Scientist: The target is a DUF35 domain-containing protein from a Deltaproteobacteria bacterium. Its site is a patch of strands and adjoining loops, and our binder is a helical miniprotein of 86 residues.

Target sequence: MTGDRPEGDEPPAPEPVADRYYRGVISRVYYGSDSGTLRSEATGREYRFKFPFVEIVGPIPRVDGLREGMAVGFDLGWTSKGIRVTLIRVYD

Starting binder: SEEEEKQAAETLDMAMEMGMEGHAARFIESGLPFLADERMFRMKARVYRRAMKKHPAFRRILRRVLSKHAPSNPNVRRLKRLLFGQ

Co-folded model of the target and the binder:
Amino acid sequence: MTGDRPEGDEPPAPEPVADRYYRGVISRVYYGSDSGTLRSEATGREYRFKFPFVEIVGPIPRVDGLREGMAVGFDLGWTSKGIRVTLIRVYD
Amino acid sequence: SEEEEKQAAETLDMAMEMGMEGHAARFIESGLPFLADERMFRMKARVYRRAMKKHPAFRRILRRVLSKHAPSNPNVRRLKRLLFGQ
Repeated sequence: MTGDRPEGDEPPAPEPVADRYYRGVISRVYYGSDSGTLRSEATGREYRFKFPFVEIVGPIPRVDGLREGMAVGFDLGWTSKGIRVTLIRVYD
Repeated sequence: SEEEEKQAAETLDMAMEMGMEGHAARFIESGLPFLADERMFRMKARVYRRAMKKHPAFRRILRRVLSKHAPSNPNVRRLKRLLFGQ
């Protein structure tokens, strides 16, 4: 891995470089439909997600690995249904 | 809708304020398929113009994304022309 990133010599960053996601908490999980919601810690807004339109990154990359109250990282995007969660990062 | 436009503006503000340029770029890219719809085109143009005024660094990110996709997408070319001149 050669690391083609232009930011190689930046000032010391705090630990959360790998956590450059928005921070949220899973608020509901609907296991039967592989969907749910999460709430942004920064804004308090609630966002919807649905597999397979959301990508889940983590030890169990499926909705059935999510739990209400779980702290996650997330990303947002435009979809045909509006702005939705497009990525959920589950931390170890 | 007005709520979607507000959410988009807030999303870009959050990305820029947190220094999350890659996420801002991905958000722009997620919207490109919808530029053929005139209502969505106009909404995105408003959101992006406002973000450029509020966050100087956003202009460079937006130009880069639009320039990357403009060769293959005439709606992206039109948006780039609208926002960056000519």

Colleague: The structures here are modelled rather than measured, so every effect on binding is a prediction too. The binder's first three helices face the site, which includes the target's Tyr22, Arg45, Asp75, Leu76, Trp78 and Ile83.

Scientist: The first candidate changes binder Lys44 to Phe in helix 3, where the lysine lies against target Trp78. What happens?

Colleague: It is predicted to bind more tightly and becomes the current lead. Phe44 meets the same tryptophan, and an aromatic ring probably suits that indole better than a flexible, charged chain does.

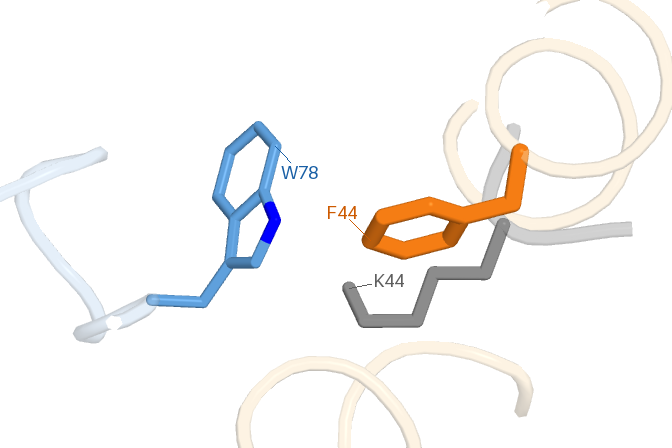
Lys44 to Phe beside target Trp78, with the old side chain gray, the new one orange and the target's residues blue. Only one of the repeated predictions is pictured each time, with dashes for its possible hydrogen bonds; the text counts only contacts that most of the models share.

Scientist: What about Ala8 to Gly in helix 1 with Phe34 to Gly in helix 2? Both touch target Trp78, and Phe34 also reaches target Thr79 and Ser80.

Colleague: The modelled interface deteriorates. Gly8 only grazes the target, Gly34 makes no lasting contact, and binder Met40 loses target Trp78. Lost packing and glycine's tendency to loosen helices could both contribute.

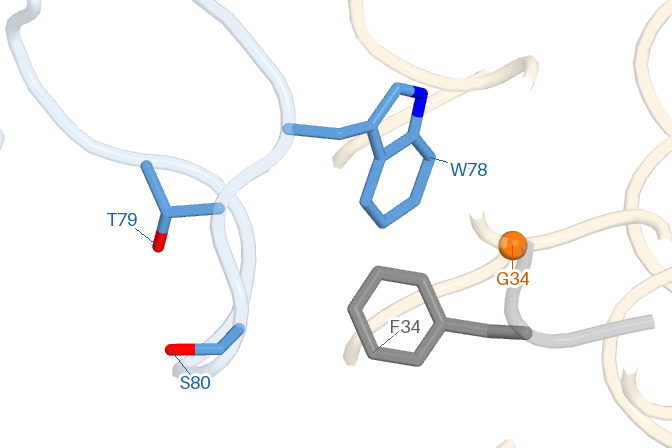
Phe34 to Gly, with target Trp78, Thr79 and Ser80.

Scientist: In helix 1, Gln7 rests against target Arg45 and Ile83. How does Gln7 to Trp fare?

Colleague: That substitution is predicted to impair binding. Tryptophan keeps the same partners, so the contacts don't explain the result, though its rigid bulk may fit awkwardly.

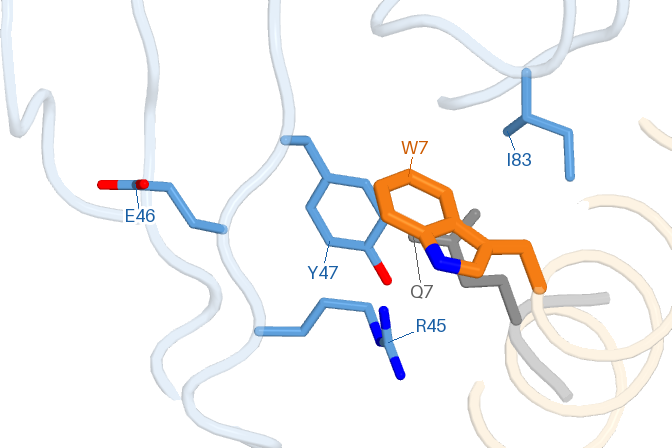
Gln7 to Trp, with target Arg45, Tyr47 and Ile83.

Scientist: Next are Glu3 to Ala in helix 1 and Phe27 to Ile in helix 2. What do the original residues do?

Colleague: Glu3 forms a salt bridge with target Arg45, and Phe27 covers target Gly77, Trp78 and Ile83. The candidate is predicted to bind more weakly. The bridge disappears and Ile27 hardly reaches the target. Helix 1 gains other contacts, but binder Glu4, Ser30 and Met40 stop packing against target Trp78. Either substitution could be responsible.

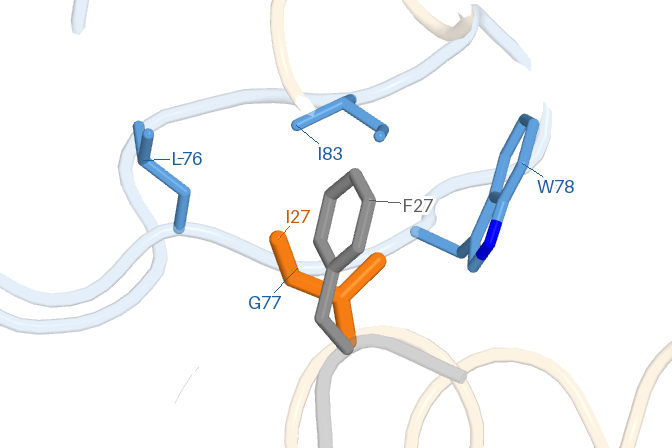
Phe27 to Ile, with target Leu76, Gly77, Trp78 and Ile83.

Scientist: And Gln7 to Asp with Thr11 to Met, both in helix 1? Gln7 meets target Arg45 and Ile83, while Thr11 skims target Tyr22, Tyr47, Leu76 and Ile83.

Colleague: Together they are predicted to be strongly deleterious. Asp7 forms a salt bridge with target Arg45, and Met11 settles against target Tyr22 and Leu76. Those contacts look reasonable, so the cause is unclear, although position 7 does give up target Ile83.

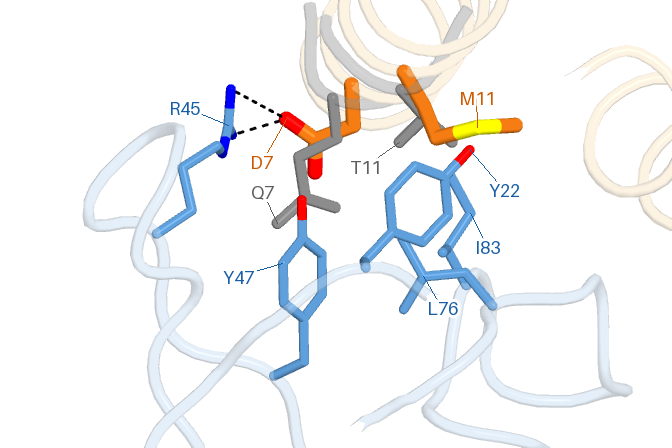
Gln7 to Asp and Thr11 to Met, with target Tyr22, Arg45, Tyr47, Leu76 and Ile83.

Scientist: Suppose we pair Gln7 to Met, again beside target Arg45 and Ile83, with Val76 to Ala in binder helix 5, which has no stable target contact.

Colleague: The modelled interface improves, and both substitutions join Phe44 in the current lead. Met7 keeps the old partners and adds target Tyr47, while Ala76 stays out of contact. A flexible, nonpolar chain plausibly fits this patch well, but the pair's effects aren't separated.

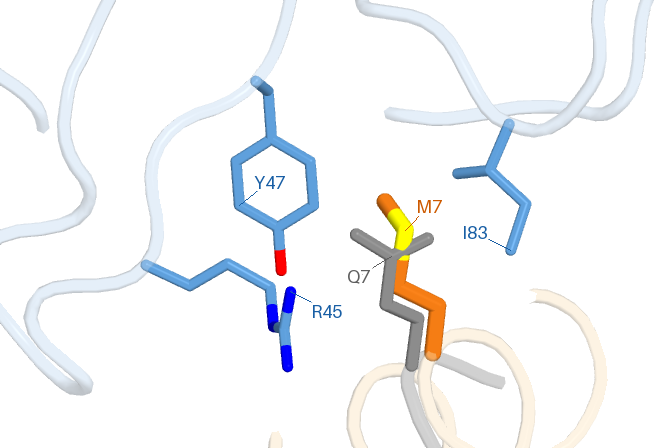
Gln7 to Met, with target Arg45, Tyr47 and Ile83.

Scientist: What comes of Thr11 to Tyr with Ser30 to Ile? Thr11 now contacts target Leu76. Ser30, in helix 2, sits against target Gly77 and Trp78 and hydrogen-bonds to the latter's backbone.

Colleague: This candidate is predicted to bind far more weakly. Its placement on the target is too uncertain to read contacts from. Both larger side chains might crowd the interface, and isoleucine has no hydroxyl for hydrogen bonding.

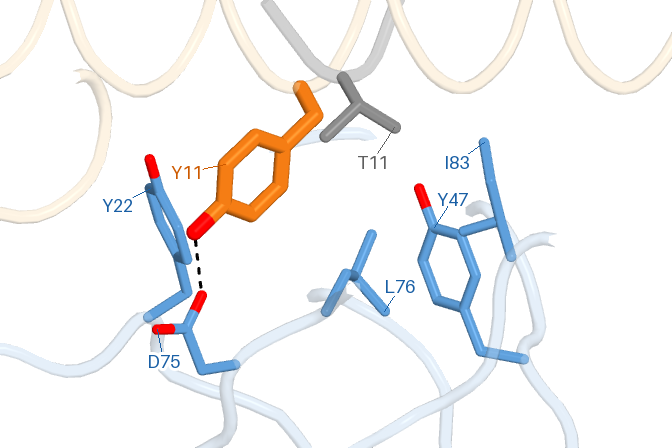
Thr11 to Tyr, with target Tyr22, Tyr47, Asp75, Leu76 and Ile83.

Scientist: How about Phe27 to Thr alone? The ring spans target Leu76, Gly77, Trp78 and Ile83.

Colleague: It is predicted to be deleterious. Thr27 only brushes that patch, and some packing elsewhere is lost. New hydrogen bonds link binder Thr11 to target Tyr47 and binder Tyr48 to target Trp78, but apparently cannot make up for the ring's broad nonpolar surface.

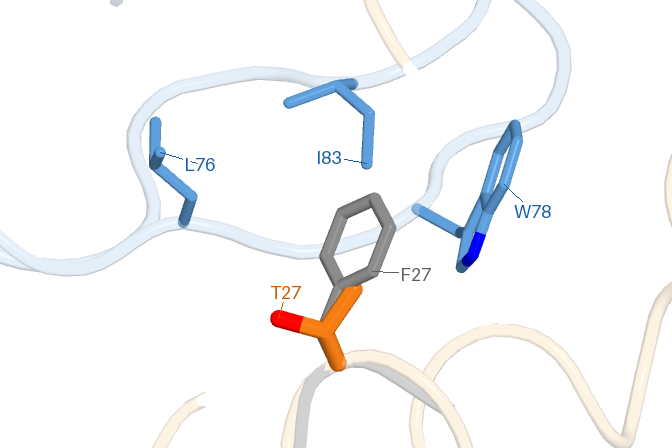
Phe27 to Thr near target Leu76, Trp78 and Ile83, with the old binder overlaid on the new pose.

Scientist: Take Glu4 to Asp with Met7 to Lys, in helix 1. Glu4 leans on target Trp78, and Met7 on target Arg45, Tyr47 and Ile83.

Colleague: The modelled interface deteriorates sharply. Asp4 still meets the tryptophan, but Lys7 makes only glancing contact with target Arg45 and Ile83. A positive charge beside arginine may be unfavorable, though the shortening at position 4 could also matter.

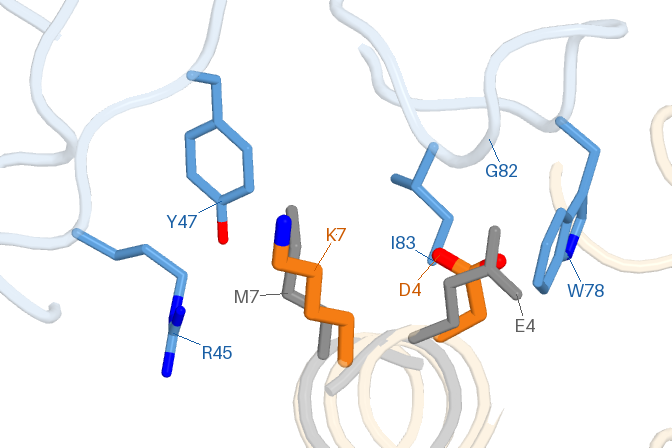
Glu4 to Asp and Met7 to Lys, with target Arg45, Tyr47, Trp78 and Ile83.

Scientist: What does Phe27 to Trp do, where the phenyl ring lies over target Leu76, Gly77, Trp78 and Ile83?

Colleague: It is predicted to impair binding severely. Trp27 touches the same residues, so the contacts alone offer no explanation. I would infer that the space suits a phenyl ring's size and shape, and that being aromatic isn't enough.

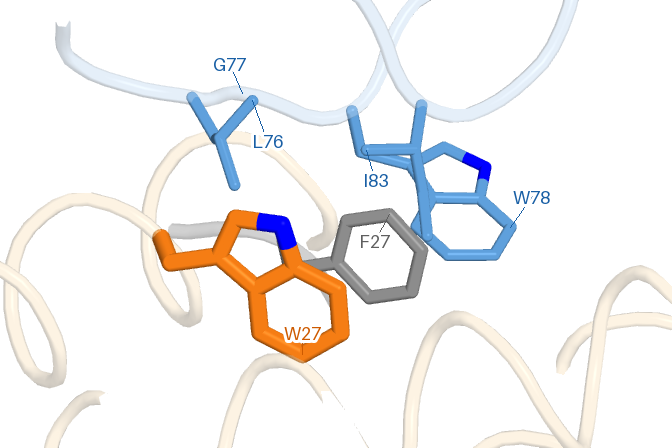
Phe27 to Trp, with target Leu76, Gly77, Trp78 and Ile83.

Scientist: And Phe44 to Lys, restoring the starting residue against target Trp78?

Colleague: The reversal is predicted to bind more weakly, so Phe44 stays. Lysine still reaches the indole but probably packs less effectively, in agreement with the first candidate.

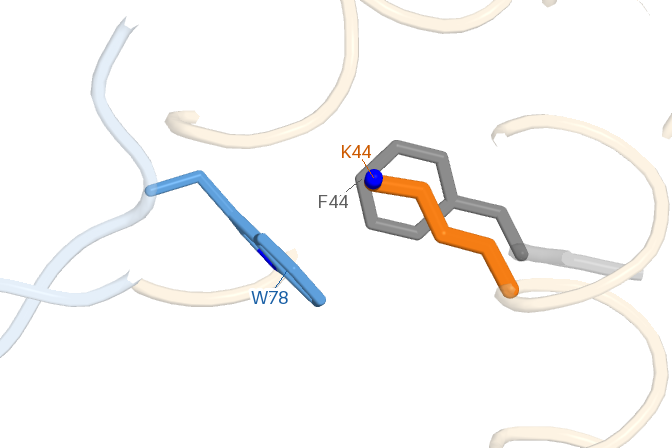
Phe44 to Lys, with target Trp78.

Scientist: Glu17, in helix 1, has no persistent partner on the target. What about Glu17 to Ser?

Colleague: That is predicted to be about neutral and isn't carried forward. Ser17 has no partner either, which likely explains why so little changes.

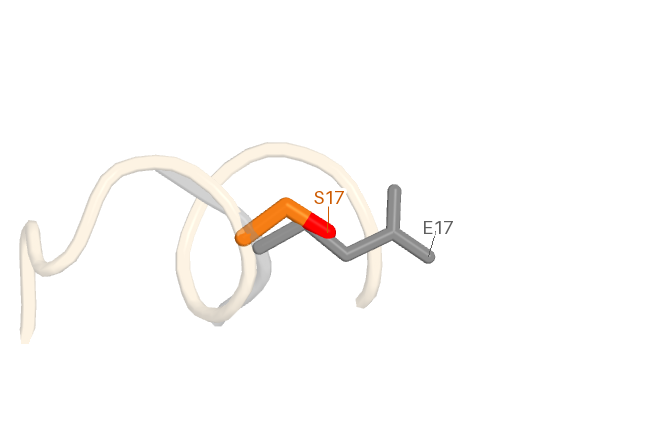
Glu17 to Ser, with no target residue near enough to be drawn.

Scientist: Now consider Thr11 to Val with Glu21 to Thr. Thr11 touches target Leu76, while Glu21, in binder helix 2, makes no regular target contact.

Colleague: The pair is predicted to be beneficial, and both enter the current lead. Val11 contacts target Tyr47 as well as Leu76, while Thr21 stays off the interface. Valine swaps threonine's hydroxyl for a methyl at nearly the same size, which may suit these hydrophobic neighbors. A contribution from Thr21 can't be excluded.

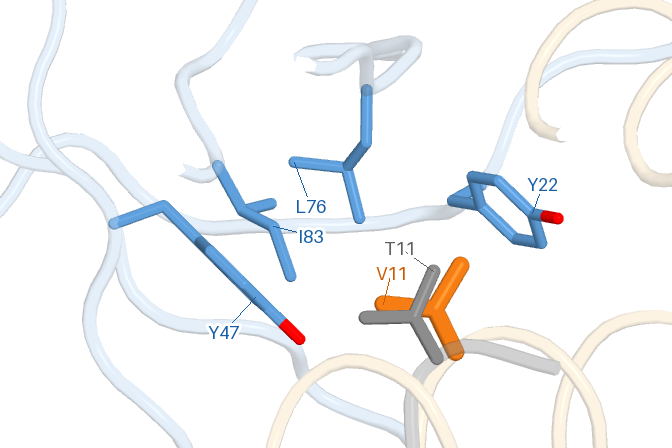
Thr11 to Val, with target Tyr22, Tyr47, Leu76 and Ile83.

Scientist: How does Met20 to Leu with Phe27 to Met compare? Met20, in the loop after helix 1, lies along target Arg20, Tyr21 and Tyr22. Phe27 covers target Gly77, Trp78 and Ile83.

Colleague: This one is predicted to bind much more weakly. Leu20 keeps target Tyr22 but trades the other partners for target Ala18. Met27 retains the ring's neighbors without its flat face. Poorer fit at either position could be the reason.

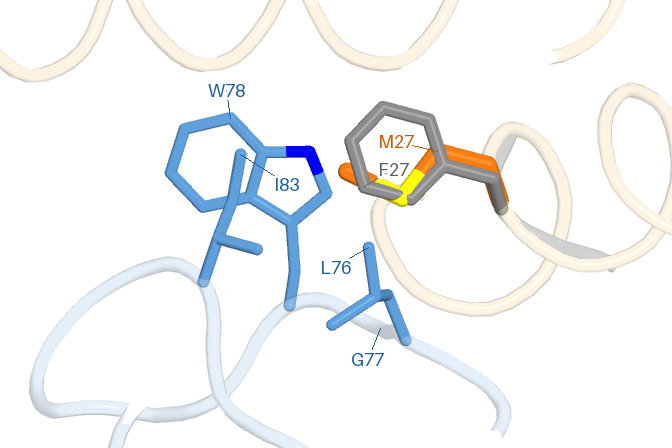
Phe27 to Met, with target Leu76, Gly77, Trp78 and Ile83.

Scientist: And Phe34 to Tyr with Phe44 to Gln? Both rings contact target Trp78, with Phe34 extending to target Thr79 and Ser80.

Colleague: The modelled interface deteriorates greatly. Both new residues keep those partners, but binder Glu4 moves from target Trp78 to Gly82, and binder Met7 and Ser30 lose some packing. A polar residue at position 44 may be costly, as lysine suggests, but the share due to Tyr34 is unknown.

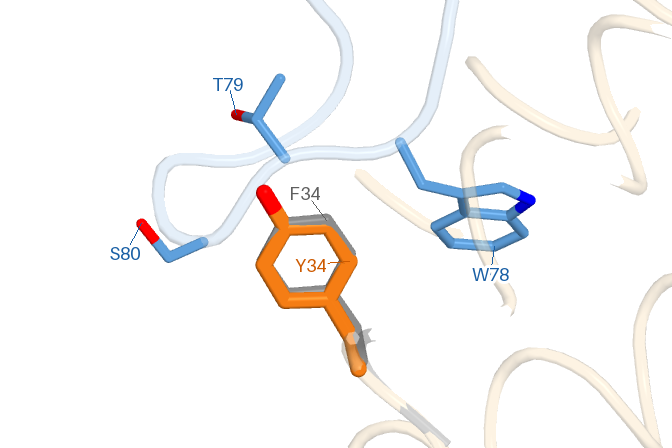
Phe34 to Tyr near target Trp78, Thr79 and Ser80, with the old binder overlaid on the new pose.

Scientist: What of Glu10 to Gln with Phe27 to Glu? Glu10, in helix 1, forms a salt bridge with target Arg45, and Phe27 sits over target Gly77, Trp78 and Ile83.

Colleague: They are predicted to be highly deleterious. Gln10 hydrogen-bonds to the arginine instead, binder Met7 loses contact with it, and Glu27 scarcely meets the target. Giving up a charge pair and bringing a carboxylate to a nonpolar patch probably both carry a cost.

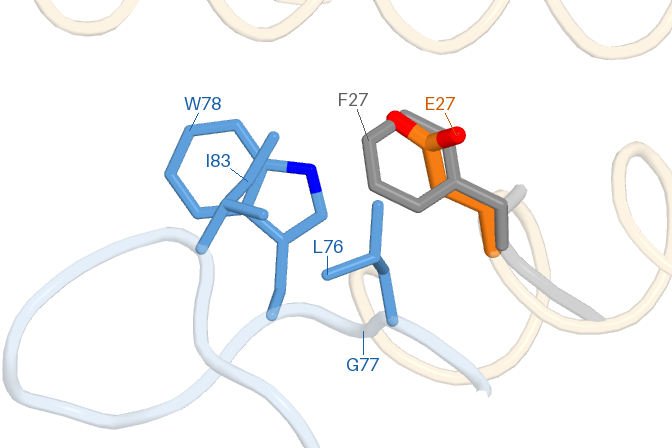
Phe27 to Glu, with target Leu76, Gly77, Trp78 and Ile83.

Scientist: Another candidate combines Val11 to Ile with Phe27 to Ser. Val11 touches target Tyr47 and Leu76, and Phe27 that same patch by target Trp78. What is the result?

Colleague: It is predicted to bind far more weakly, and no reliable bound arrangement emerges. Losing the ring is a plausible cause, given threonine's result there, but isoleucine can't be judged separately.

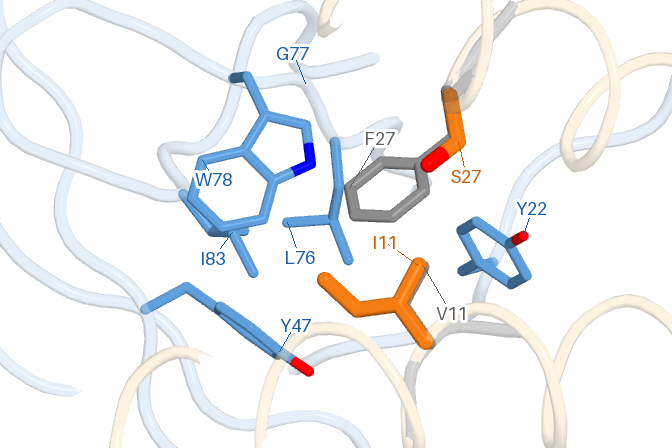
Val11 to Ile and Phe27 to Ser near target Tyr47, Leu76, Trp78 and Ile83, with the variant overlaid on the earlier design's pose.

Scientist: Ala15, in helix 1, just brushes target Tyr22. What happens with Ala15 to Leu?

Colleague: The substitution is predicted to impair binding greatly. Leu15 does pack against the tyrosine, but binder Met20 and His23 lose target Arg20, including the histidine's hydrogen bond to its backbone. The added bulk seems to gain a local contact by displacing its neighbors.

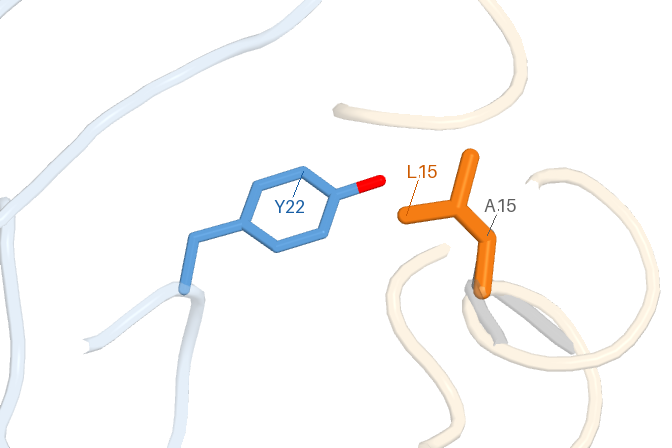
Ala15 to Leu near target Tyr22, with the old binder overlaid on the new pose.

Scientist: And Ala15 to Arg, beside that same tyrosine, with His23 to Gln in helix 2? His23 hydrogen-bonds to target Asp19 and the backbone of target Arg20, and touches target Tyr22 and Asp75.

Colleague: The modelled interface deteriorates severely. Arg15 meets target Tyr22 and forms a salt bridge with target Asp75, but Gln23 makes only faint contacts and binder Met18 loses the tyrosine. The bridge apparently cannot offset the lost hydrogen bonds and possible crowding.

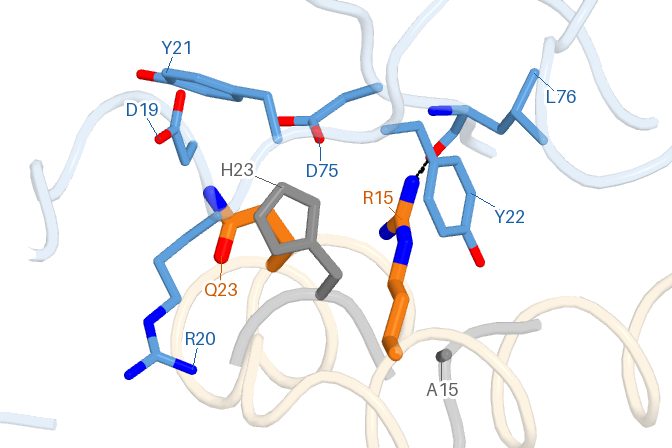
Ala15 to Arg and His23 to Gln, with target Asp19, Arg20, Tyr22 and Asp75.

Scientist: Which design comes out best overall?

Colleague: The one carrying Gln7 to Met, Thr11 to Val, Glu21 to Thr, Lys44 to Phe and Val76 to Ala. It is predicted to bind far more tightly than the start, and its interface is modelled with confidence.

Final binder: SEEEEKMAAEVLDMAMEMGMTGHAARFIESGLPFLADERMFRMFARVYRRAMKKHPAFRRILRRVLSKHAPSNPNARRLKRLLFGQ

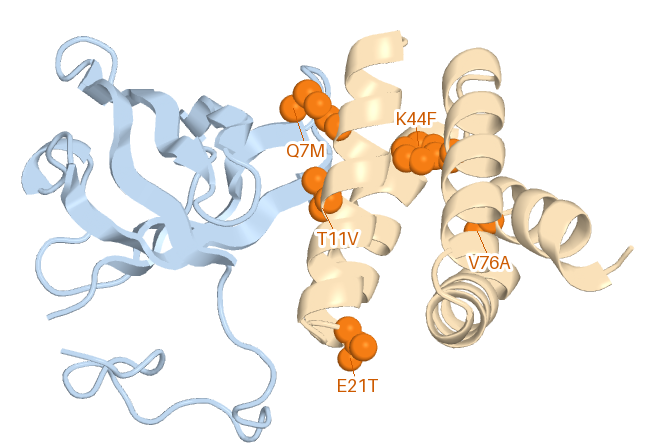
The final complex, with the target pale blue, the binder pale orange and side chains that differ from the start as orange spheres.

Scientist: So what does this target want from a binder?

Colleague: The predictions favor a hydrophobic enclosure for target Trp78, built from binder Phe27, Phe34, Met40, Met43 and Phe44. Single substitutions support phenylalanine at positions 27 and 44. Near target Tyr47, Leu76 and Ile83, the favored design has modestly sized nonpolar side chains, Met7 and Val11, though each arrives with a second substitution. Binder Met14, Met18 and Met20 gather around target Tyr22.

Polar contacts border this packing. Binder Glu3 and Glu10 pair with target Arg45, binder Arg26 pairs with target Asp19 and Asp75, and binder His23 and Ser30 hydrogen-bond to the target's backbone.

The predictions also favor keeping binder position 15 small and avoiding tryptophan at 7, lysine at 44, and smaller or larger replacements for Phe27. Less certainly, because the substitutions come in pairs, they disfavor charge at 7, bulk at 11 and 30, and glycine at 8 and 34.